User: The target is the bromodomain of Caenorhabditis elegans bromodomain adjacent to zinc finger domain protein 2: LPKNMNKELCQLMLDELVVQANALPFLEPVNPKLVPGYKMIISKPMDLKTIRQKNEKLIYETPEDFAEDIELMFANCRQFNIDHSEIGRAGISLHKFFQKRWKQL

The starting binder is a nanobody: EVQLVESGGGVVQPGGSLRLSCAASGFTDDTDLSAWYRQAAGIERELIASIQIDGSAFYVDSVKGRFTISRDNSENTMYLQMNSLRAEDTGLYYCARREYSEFGQAYWGQGTLVTVSS

Computed backbone of the complex, before any changes:
Amino acid sequence: LPKNMNKELCQLMLDELVVQANALPFLEPVNPKLVPGYKMIISKPMDLKTIRQKNEKLIYETPEDFAEDIELMFANCRQFNIDHSEIGRAGISLHKFFQKRWKQL
Amino acid sequence: EVQLVESGGGVVQPGGSLRLSCAASGFTDDTDLSAWYRQAAGIERELIASIQIDGSAFYVDSVKGRFTISRDNSENTMYLQMNSLRAEDTGLYYCARREYSEFGQAYWGQGTLVTVSS
């Protein structure tokens, strides 16, 4: 797909994600000054703001490249947070929402 | 014990203003993100604004230019100034906070009702 059509598709997905209550943990990058040890556990941080910035700059060459960053964000959440924590549960739920909606788009 | 308590909701005419407050207590760590959500009848609650500890704010398009999120770290309080209110702004307004740790926590208030009607 042309990069401009990729941008529009990815922007629609991001808009639907960011309004979800379960997206709260992922709206902004984790601040390592406030979360000791985060950089030691998570080698490639990712979040919805960073993904939007990358999409606006046309960094994603394919929709699959965009989806890879979304999946990375959820994988980081699972690696750092235990599943039954509030943030862990939010990540699991938003991930399922993304998989369902992304398939439909 | 961690608590978030919203206040400032009420009935207001279209074009009016309200200021919502979210007082937080019982937090032992700094939070890096706070947010307001709105739930209209028949709809799941949705993000309307968020603010980082450094004051950087994000707004959804429907409230840009009308709503202002702010925080007072010395009072551990977040605010939502709502101007030029419209009927579609009616709903239950929730504050929320993110706290990252190995036991990861997200906290929600009880909600404060805003009704915009003539």
């Amino acid at each position: 797909l042309p990069k401009n059509m990729n941008k529009e598709l990815c922007q629609l997905m991001l808009d639907e994600l960011v309004v979800q209550a379960n997206a709260l943990p992922f709206l902004e990058p984790v601040n390592p000054k406030l979360v000791p040890g985060y950089k030691m556990i998570i080698s490639k941080p990712m979040d919805l703001k960073t993904i939007r910035q990358k999409n606006e700059k046309l960094i994603y060459e394919t929709p699959e490249d965009f989806a890879e960053d979304i999946e990375l964000m959820f994988a980081n959440c699972r690696q750092f947070n235990i599943d039954h924590s509030e943030i862990g549960r939010a990540g699991i739920s938003l991930h399922k929402f993304f998989q369902k909606r992304w398939k439909q788009l | 014990e961690v608590q978030l308590v919203e206040s400032g909701g009420g009935v207001v005419q279209p074009g009016g203003s309200l200021r919502l407050s979210c007082a937080a207590s019982g937090f032992t760590d700094d939070t890096d993100l706070s947010a307001w959500y709105r739930q209209a009848a028949g709809i799941e609650r949705e993000l309307i604004a968020s603010i980082q500890i450094d004051g950087s704010a994000f707004y959804v398009d429907s409230v840009k230019g009308r709503f202002t999120i702010s925080r007072d770290n010395s009072e551990n309080t977040m605010y939502l100034q709502m101007n030029s209110l419209r009927a579609e702004d009616t709903g239950l307004y929730y504050c929320a906070r993110r706290e990252y740790s190995e036991f990861g926590q997200a906290y929600w208030g009880q909600g404060t009702l805003v009704t915009v009607s003539s």

Where does it sit?

Model: Its framework covers target Val18, Val19 and Ala21, CDR1 and CDR2 meet target Glu28, and CDR3 reaches target Pro25, Val30, Val35 and Ile87. Numbering is sequential along each chain and follows no antibody scheme. All structures and binding outcomes here are computed, not measured.

User: If aspartate 30 to leucine and arginine 98 to tyrosine were the only differences from the starting binder, would binding remain the same?

Model: No, it is predicted to decrease sharply. In CDR3, Arg98 hydrogen-bonds to the target backbone at Pro25, Glu28 and Pro29, while Asp30 in CDR1 only grazes target Leu34. The variant cannot be placed reliably, so its contacts are unknown.

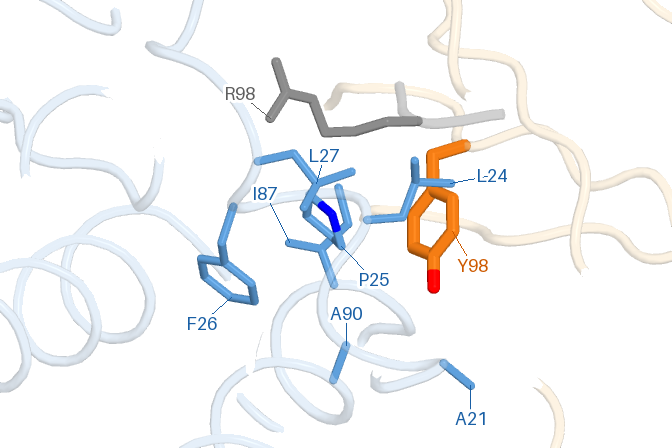
Arginine 98 to tyrosine near target Leu24 and Pro25, with the old side chain gray, the new one orange and target residues blue. In every panel, a dashed line is a polar contact in that particular model; the text counts only contacts that most of the models share.

User: Would a variant with arginine 98 to tyrosine and tyrosine 100 to tryptophan lose grip?

Model: Yes, its predicted grip loosens greatly, and no dependable pose emerges. Binder Tyr100 normally bonds to the target's Pro25 backbone and lies against Val30, Val35 and Ile87. Tryptophan may crowd that patch, and tyrosine probably cannot reproduce arginine's spread of hydrogen bonds.

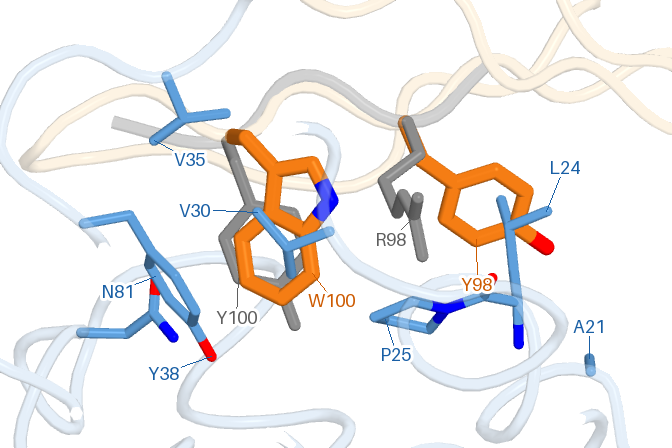
Arginine 98 to tyrosine and tyrosine 100 to tryptophan, laid onto the parent's pose near target Pro25, Val30 and Val35.

User: Tell me what phenylalanine 58 to tyrosine, tyrosine 100 to glutamine and alanine 106 to leucine do to affinity.

Model: They raise predicted affinity, and this variant becomes the parent for further mutations. In CDR3, Ala106 meets only target Glu86, whereas Leu106 adds Leu24, Pro25 and Ile87 and bonds to Glu86 through its backbone. That may offset losses nearby: Gln100 keeps only target Val30 and Val35, and Arg98 leaves target Leu24. In CDR2, Tyr58 begins to brush target Val18 and Arg52.

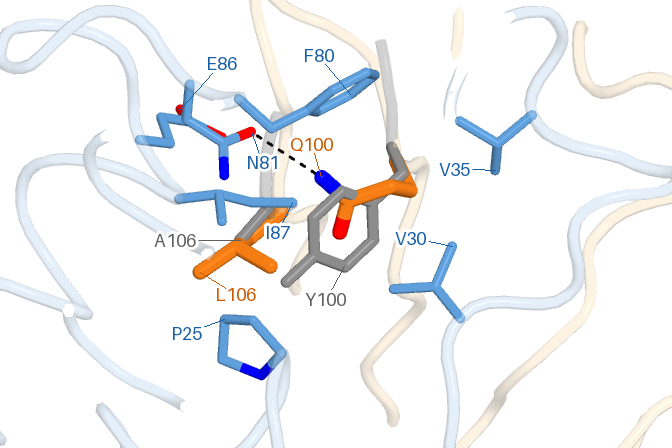
Tyrosine 100 to glutamine and alanine 106 to leucine, with target Pro25, Val35, Glu86 and Ile87.

User: Could serine 101 to glycine, glutamate 102 to tyrosine and glycine 104 to valine give a tighter hold?

Model: Yes, the modelled hold is tighter, and all three CDR3 mutations carry forward. Val104 trades glycine's backbone bond with target Glu86 for packing against Val35 and Ile87. Binder positions 101 and 102 stop skimming target Phe80 and Asn81: Tyr102 rests on target Pro36, with Gly101 close by. The added nonpolar contact plausibly helps, although binder Gln52 loses a bond to target Glu28.

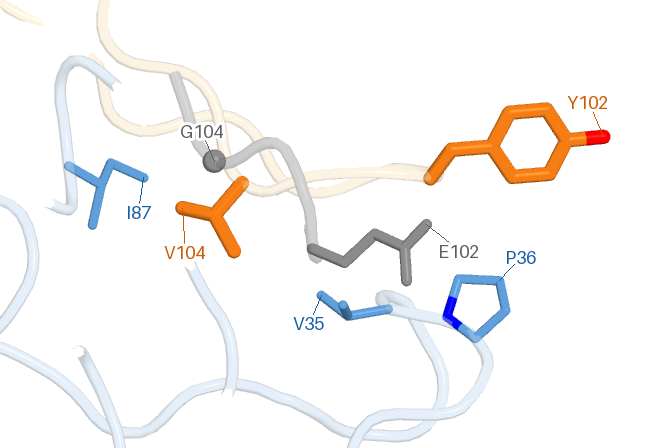
Glycine 104 to valine and glutamate 102 to tyrosine near target Val35, Pro36 and Ile87, with the old binder laid onto the new pose.

User: Aspartate 32 to tyrosine, leucine 33 to alanine and tyrosine 59 to phenylalanine: good idea or bad idea for binding?

Model: Bad idea; predicted binding drops steeply. In CDR1, Leu33 covers target Leu27 and Glu28, but the shorter alanine reaches only Glu28, a likely cost. Tyr32 and Phe59 gain only faint contacts, and several framework contacts shift.

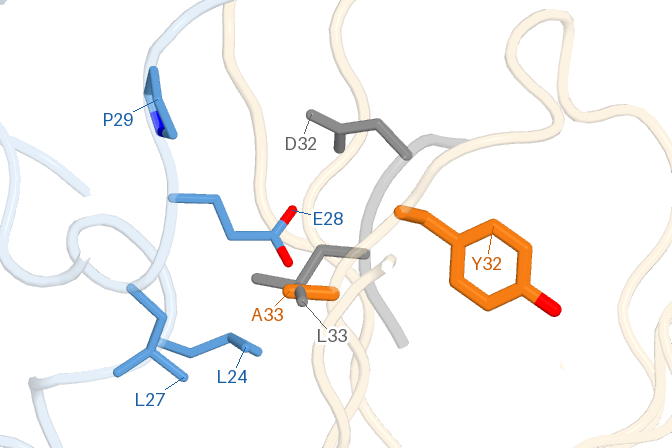
Leucine 33 to alanine and aspartate 32 to tyrosine beside target Leu27 and Glu28.

User: Does the variant with glutamine 52 to tryptophan and alanine 96 to glutamine lose or gain affinity?

Model: It loses a great deal of predicted affinity. The parent's Gln52, in CDR2, touches target Glu28 and bonds to Lys49, while its Ala96 grazes target Leu24. The variant docks differently, with Trp52 on target Arg78 and Gln96 bonded to target Gln79, perhaps because the larger side chains fit the original site poorly.

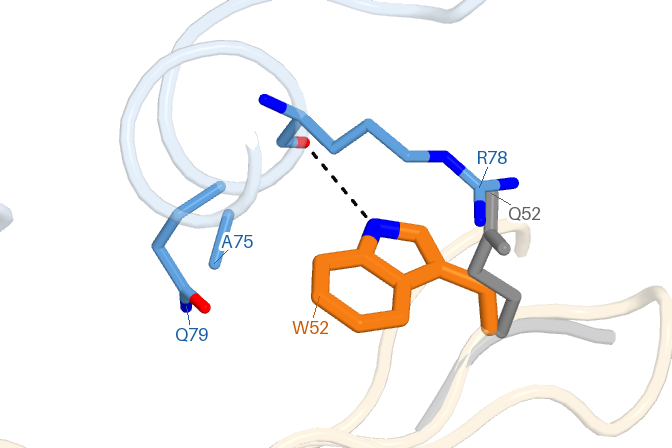
Glutamine 52 to tryptophan near target Arg78 and Gln79, with the old binder laid onto the new pose.

User: If glutamine 52 to leucine, arginine 98 to tyrosine and glutamine 100 to arginine were the only differences from the parent, would binding remain the same?

Model: No, it is expected to decrease greatly, with no trustworthy pose. All three original side chains make hydrogen bonds, including Gln100 to the backbone of target Asn31. Disturbing them together may remove too much polar anchoring.

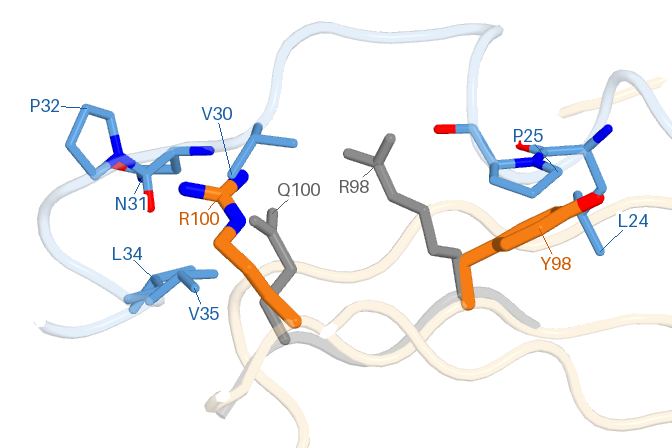
Arginine 98 to tyrosine and glutamine 100 to arginine, laid onto the parent's pose near target Pro25, Asn31 and Val35.

User: Would a variant with leucine 33 to tyrosine, tyrosine 58 to phenylalanine and valine 104 to tryptophan lose grip?

Model: Yes, its computed grip loosens severely, and its placement is uncertain. Leu33 already sits against target Leu27, and Val104 against target Val35 and Ile87, so large rings may lack room. The effect of removing the hydroxyl from Tyr58, beside target Val18, cannot be separated out.

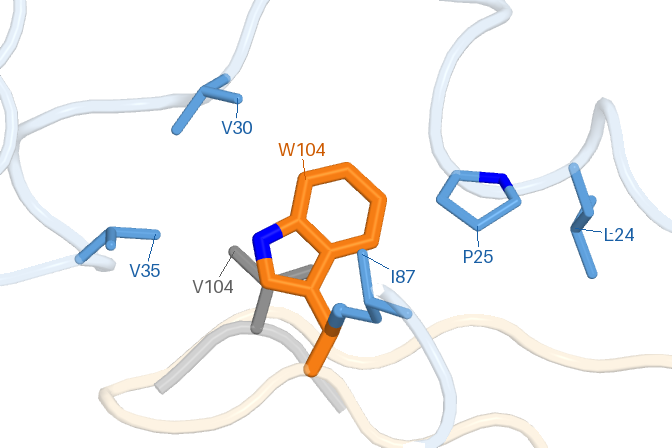
Valine 104 to tryptophan among target Val30, Val35 and Ile87.

User: Tell me what arginine 98 to asparagine and tyrosine 102 to methionine do to affinity.

Model: They lower predicted affinity substantially. Asn98 touches target Leu24 but makes none of arginine's bonds to the backbone, suggesting that polarity without reach is insufficient. Met102 also has only glancing contact with target Pro36, where the tyrosine ring rests.

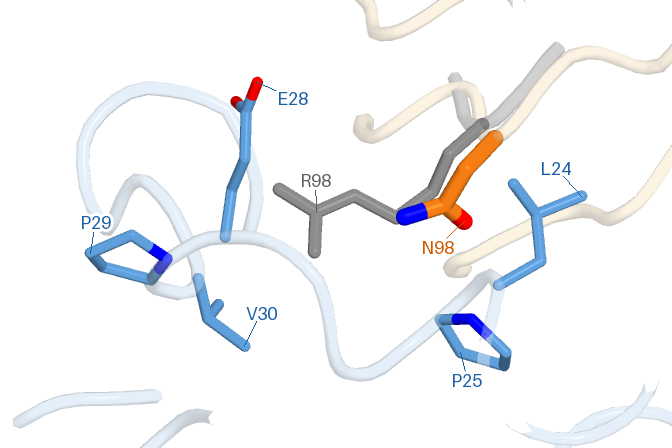
Arginine 98 to asparagine, with target Leu24, Pro25, Glu28 and Pro29.

User: Could arginine 98 to tyrosine, glycine 101 to serine and tyrosine 102 to glycine give a tighter hold?

Model: No, a far looser hold is predicted, without a credible pose. The variant removes both the arginine that bonds to the target backbone and the ring on target Pro36. Either loss could matter, and the contribution of Ser101 is unclear.

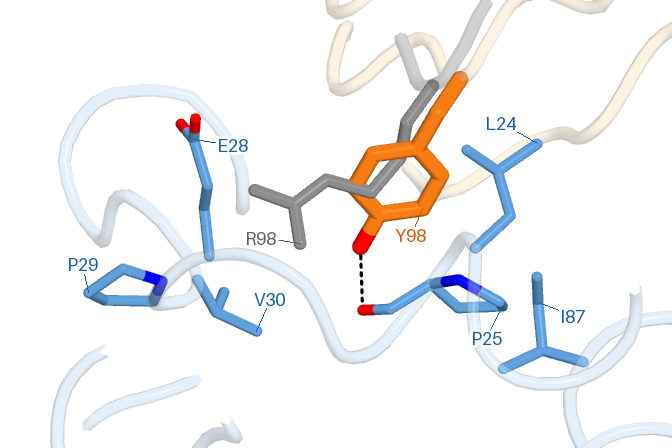
Arginine 98 to tyrosine beside target Pro25, Glu28 and Pro29.

User: Aspartate 32 to histidine and isoleucine 53 to threonine: good idea or bad idea?

Model: Good idea; predicted affinity rises markedly, making this the new parent. In CDR2, Ile53 has no lasting contact, whereas Thr53 hydrogen-bonds to target Glu28 through both backbone and hydroxyl. Neither residue at binder position 32 makes steady contact, though removing a negative charge might ease the approach to Glu28. Elsewhere, binder Leu33 and Ala35 take over from Tyr37 on target Leu24, Tyr37 bonds to the backbone of target Ala21, and some other framework packing is lost. Neither mutation can take sole credit.

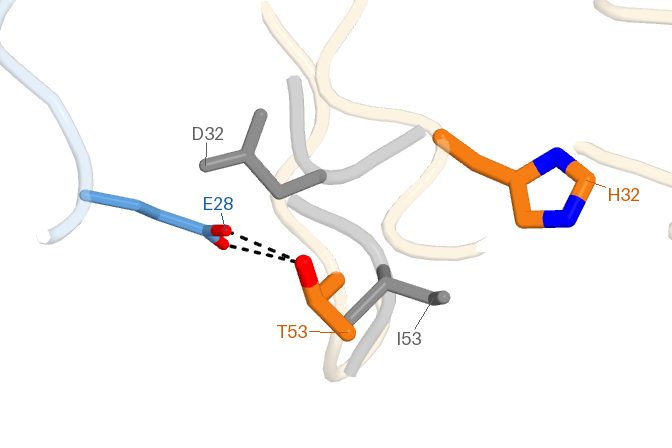
Isoleucine 53 to threonine and aspartate 32 to histidine with target Glu28, the old binder laid onto the new pose.

User: Does the variant with leucine 33 to phenylalanine and serine 34 to arginine lose or gain affinity?

Model: It loses heavily in the predictions and has no reliable pose. Leu33 now fits against target Leu24, Leu27 and Glu28, while binder Ser34 just brushes Leu24. A rigid ring and a long charged neighbor may be too much for this largely nonpolar spot.

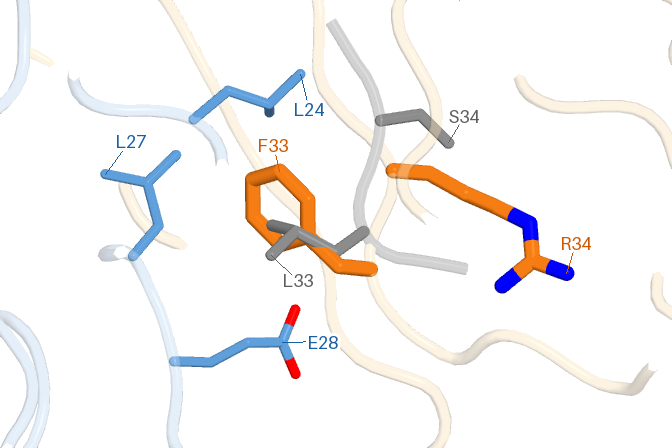
Leucine 33 to phenylalanine and serine 34 to arginine near target Leu24, Leu27 and Glu28.

User: If alanine 35 to valine, threonine 53 to lysine and tyrosine 58 to valine were the only differences, would binding remain the same?

Model: No, modelled binding decreases sharply, and the docking is unresolved. In the parent, Tyr58 lies on target Val18, Leu27 and Arg52 and hydrogen-bonds to Arg52, a role valine is unlikely to fill. Lysine removes the hydroxyl that meets target Glu28, and binder Val35 may crowd target Leu24.

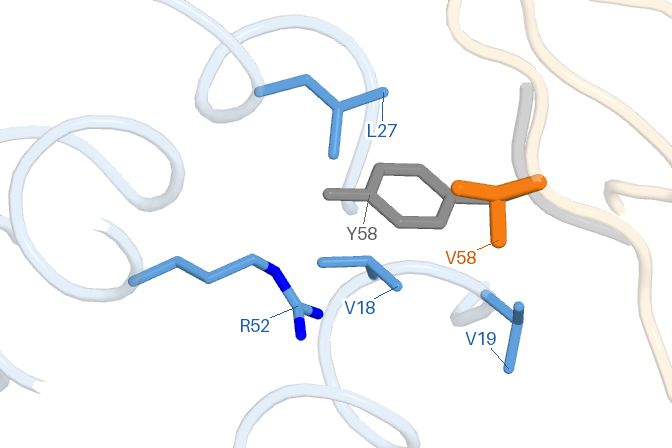
Tyrosine 58 to valine, laid onto the parent's pose near target Val18, Leu27 and Arg52.

User: Would a variant with serine 50 to asparagine, threonine 53 to valine and tyrosine 58 to leucine lose grip?

Model: Yes, its predicted grip loosens greatly. Val53 keeps the backbone bond to target Glu28 but has no hydroxyl to offer. Leu58 retains target Val18 while losing Leu27 and Arg52. Binder Asn50 meets target Leu27 more fully than serine does, apparently without compensating.

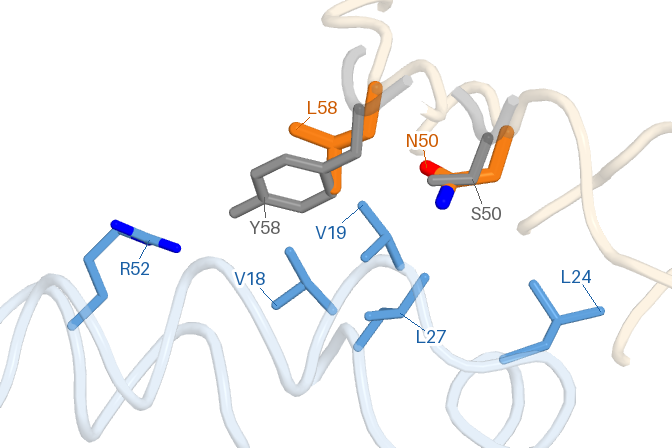
Tyrosine 58 to leucine and serine 50 to asparagine, with target Val18, Leu27 and Arg52.

User: Tell me what tyrosine 58 to valine and arginine 98 to glutamine do to affinity.

Model: They lower computed affinity by a wide margin. Val58 only skims target Val18 and Val19, and Gln98 scarcely reaches target Leu24 and Pro25, so both positions lose their hydrogen bonds. Binder Asp54 also comes close to target Glu28, which may add repulsion.

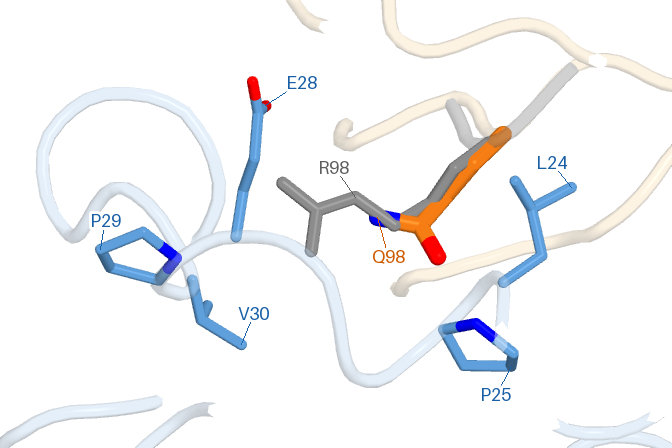
Arginine 98 to glutamine near target Leu24, Pro25 and Glu28.

User: Could glutamine 52 to leucine and valine 104 to proline give a tighter hold?

Model: No, the predicted hold is looser, though the drop is less severe. Val104 nestles among target Val30, Val35 and Ile87, whereas proline meets Val35 and Phe80. Leu52 gains packing on target Leu27, which glutamine only brushes, but a poorer CDR3 fit may outweigh that.

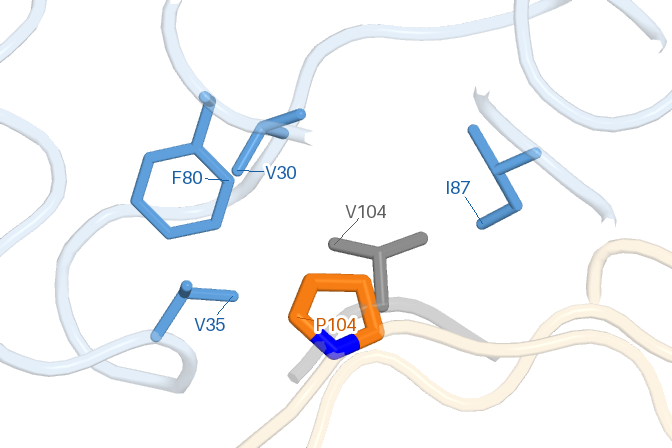
Valine 104 to proline among target Val30, Val35, Phe80 and Ile87.

User: Which design is best overall?

Model: The current parent, predicted to bind far better than the start and modelled with a confident interface. It carries His32, Thr53, Tyr58, Gln100, Gly101, Tyr102, Val104 and Leu106: EVQLVESGGGVVQPGGSLRLSCAASGFTDDTHLSAWYRQAAGIERELIASIQTDGSAYYVDSVKGRFTISRDNSENTMYLQMNSLRAEDTGLYYCARREQGYFVQLYWGQGTLVTVSS

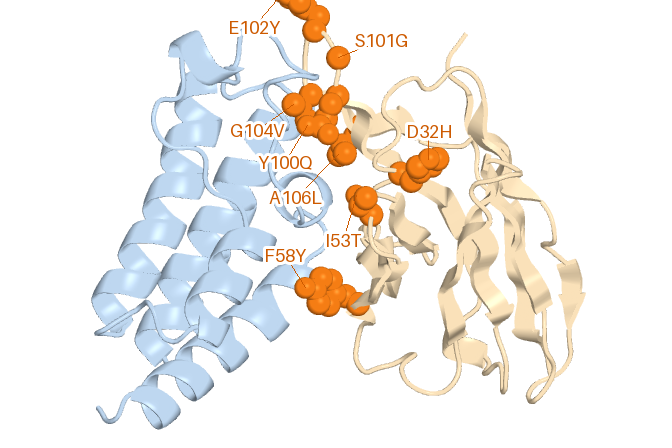
The whole final complex, with the target pale blue, the binder pale orange and side chains that differ from the start as orange spheres.

User: What does this target want from a binder?

Model: The predictions favor hydrogen bonds surrounded by close nonpolar packing, though each position's role is inferred from mutations made in groups. The polar anchors are a long donor, Arg98, for the target backbone at Pro25, Glu28 and Pro29; a small hydroxyl residue, Thr53, for target Glu28; and a hydroxyl-bearing ring, Tyr58, for target Val18, Leu27 and Arg52. In support, Gln100 bonds to the backbone of target Asn31, and Asp54 forms a salt bridge with target Lys49.

For packing, they favor aliphatic side chains: Leu33 on target Leu24 and Leu27, Val104 among target Val30, Val35 and Ile87, and Leu106 on target Leu24 and Pro25. On the binder, they disfavor variants that replace Arg98, strip the hydroxyls from 53 and 58, shrink Leu33, put aromatic rings at 33, 52 or 104, or place proline at 104.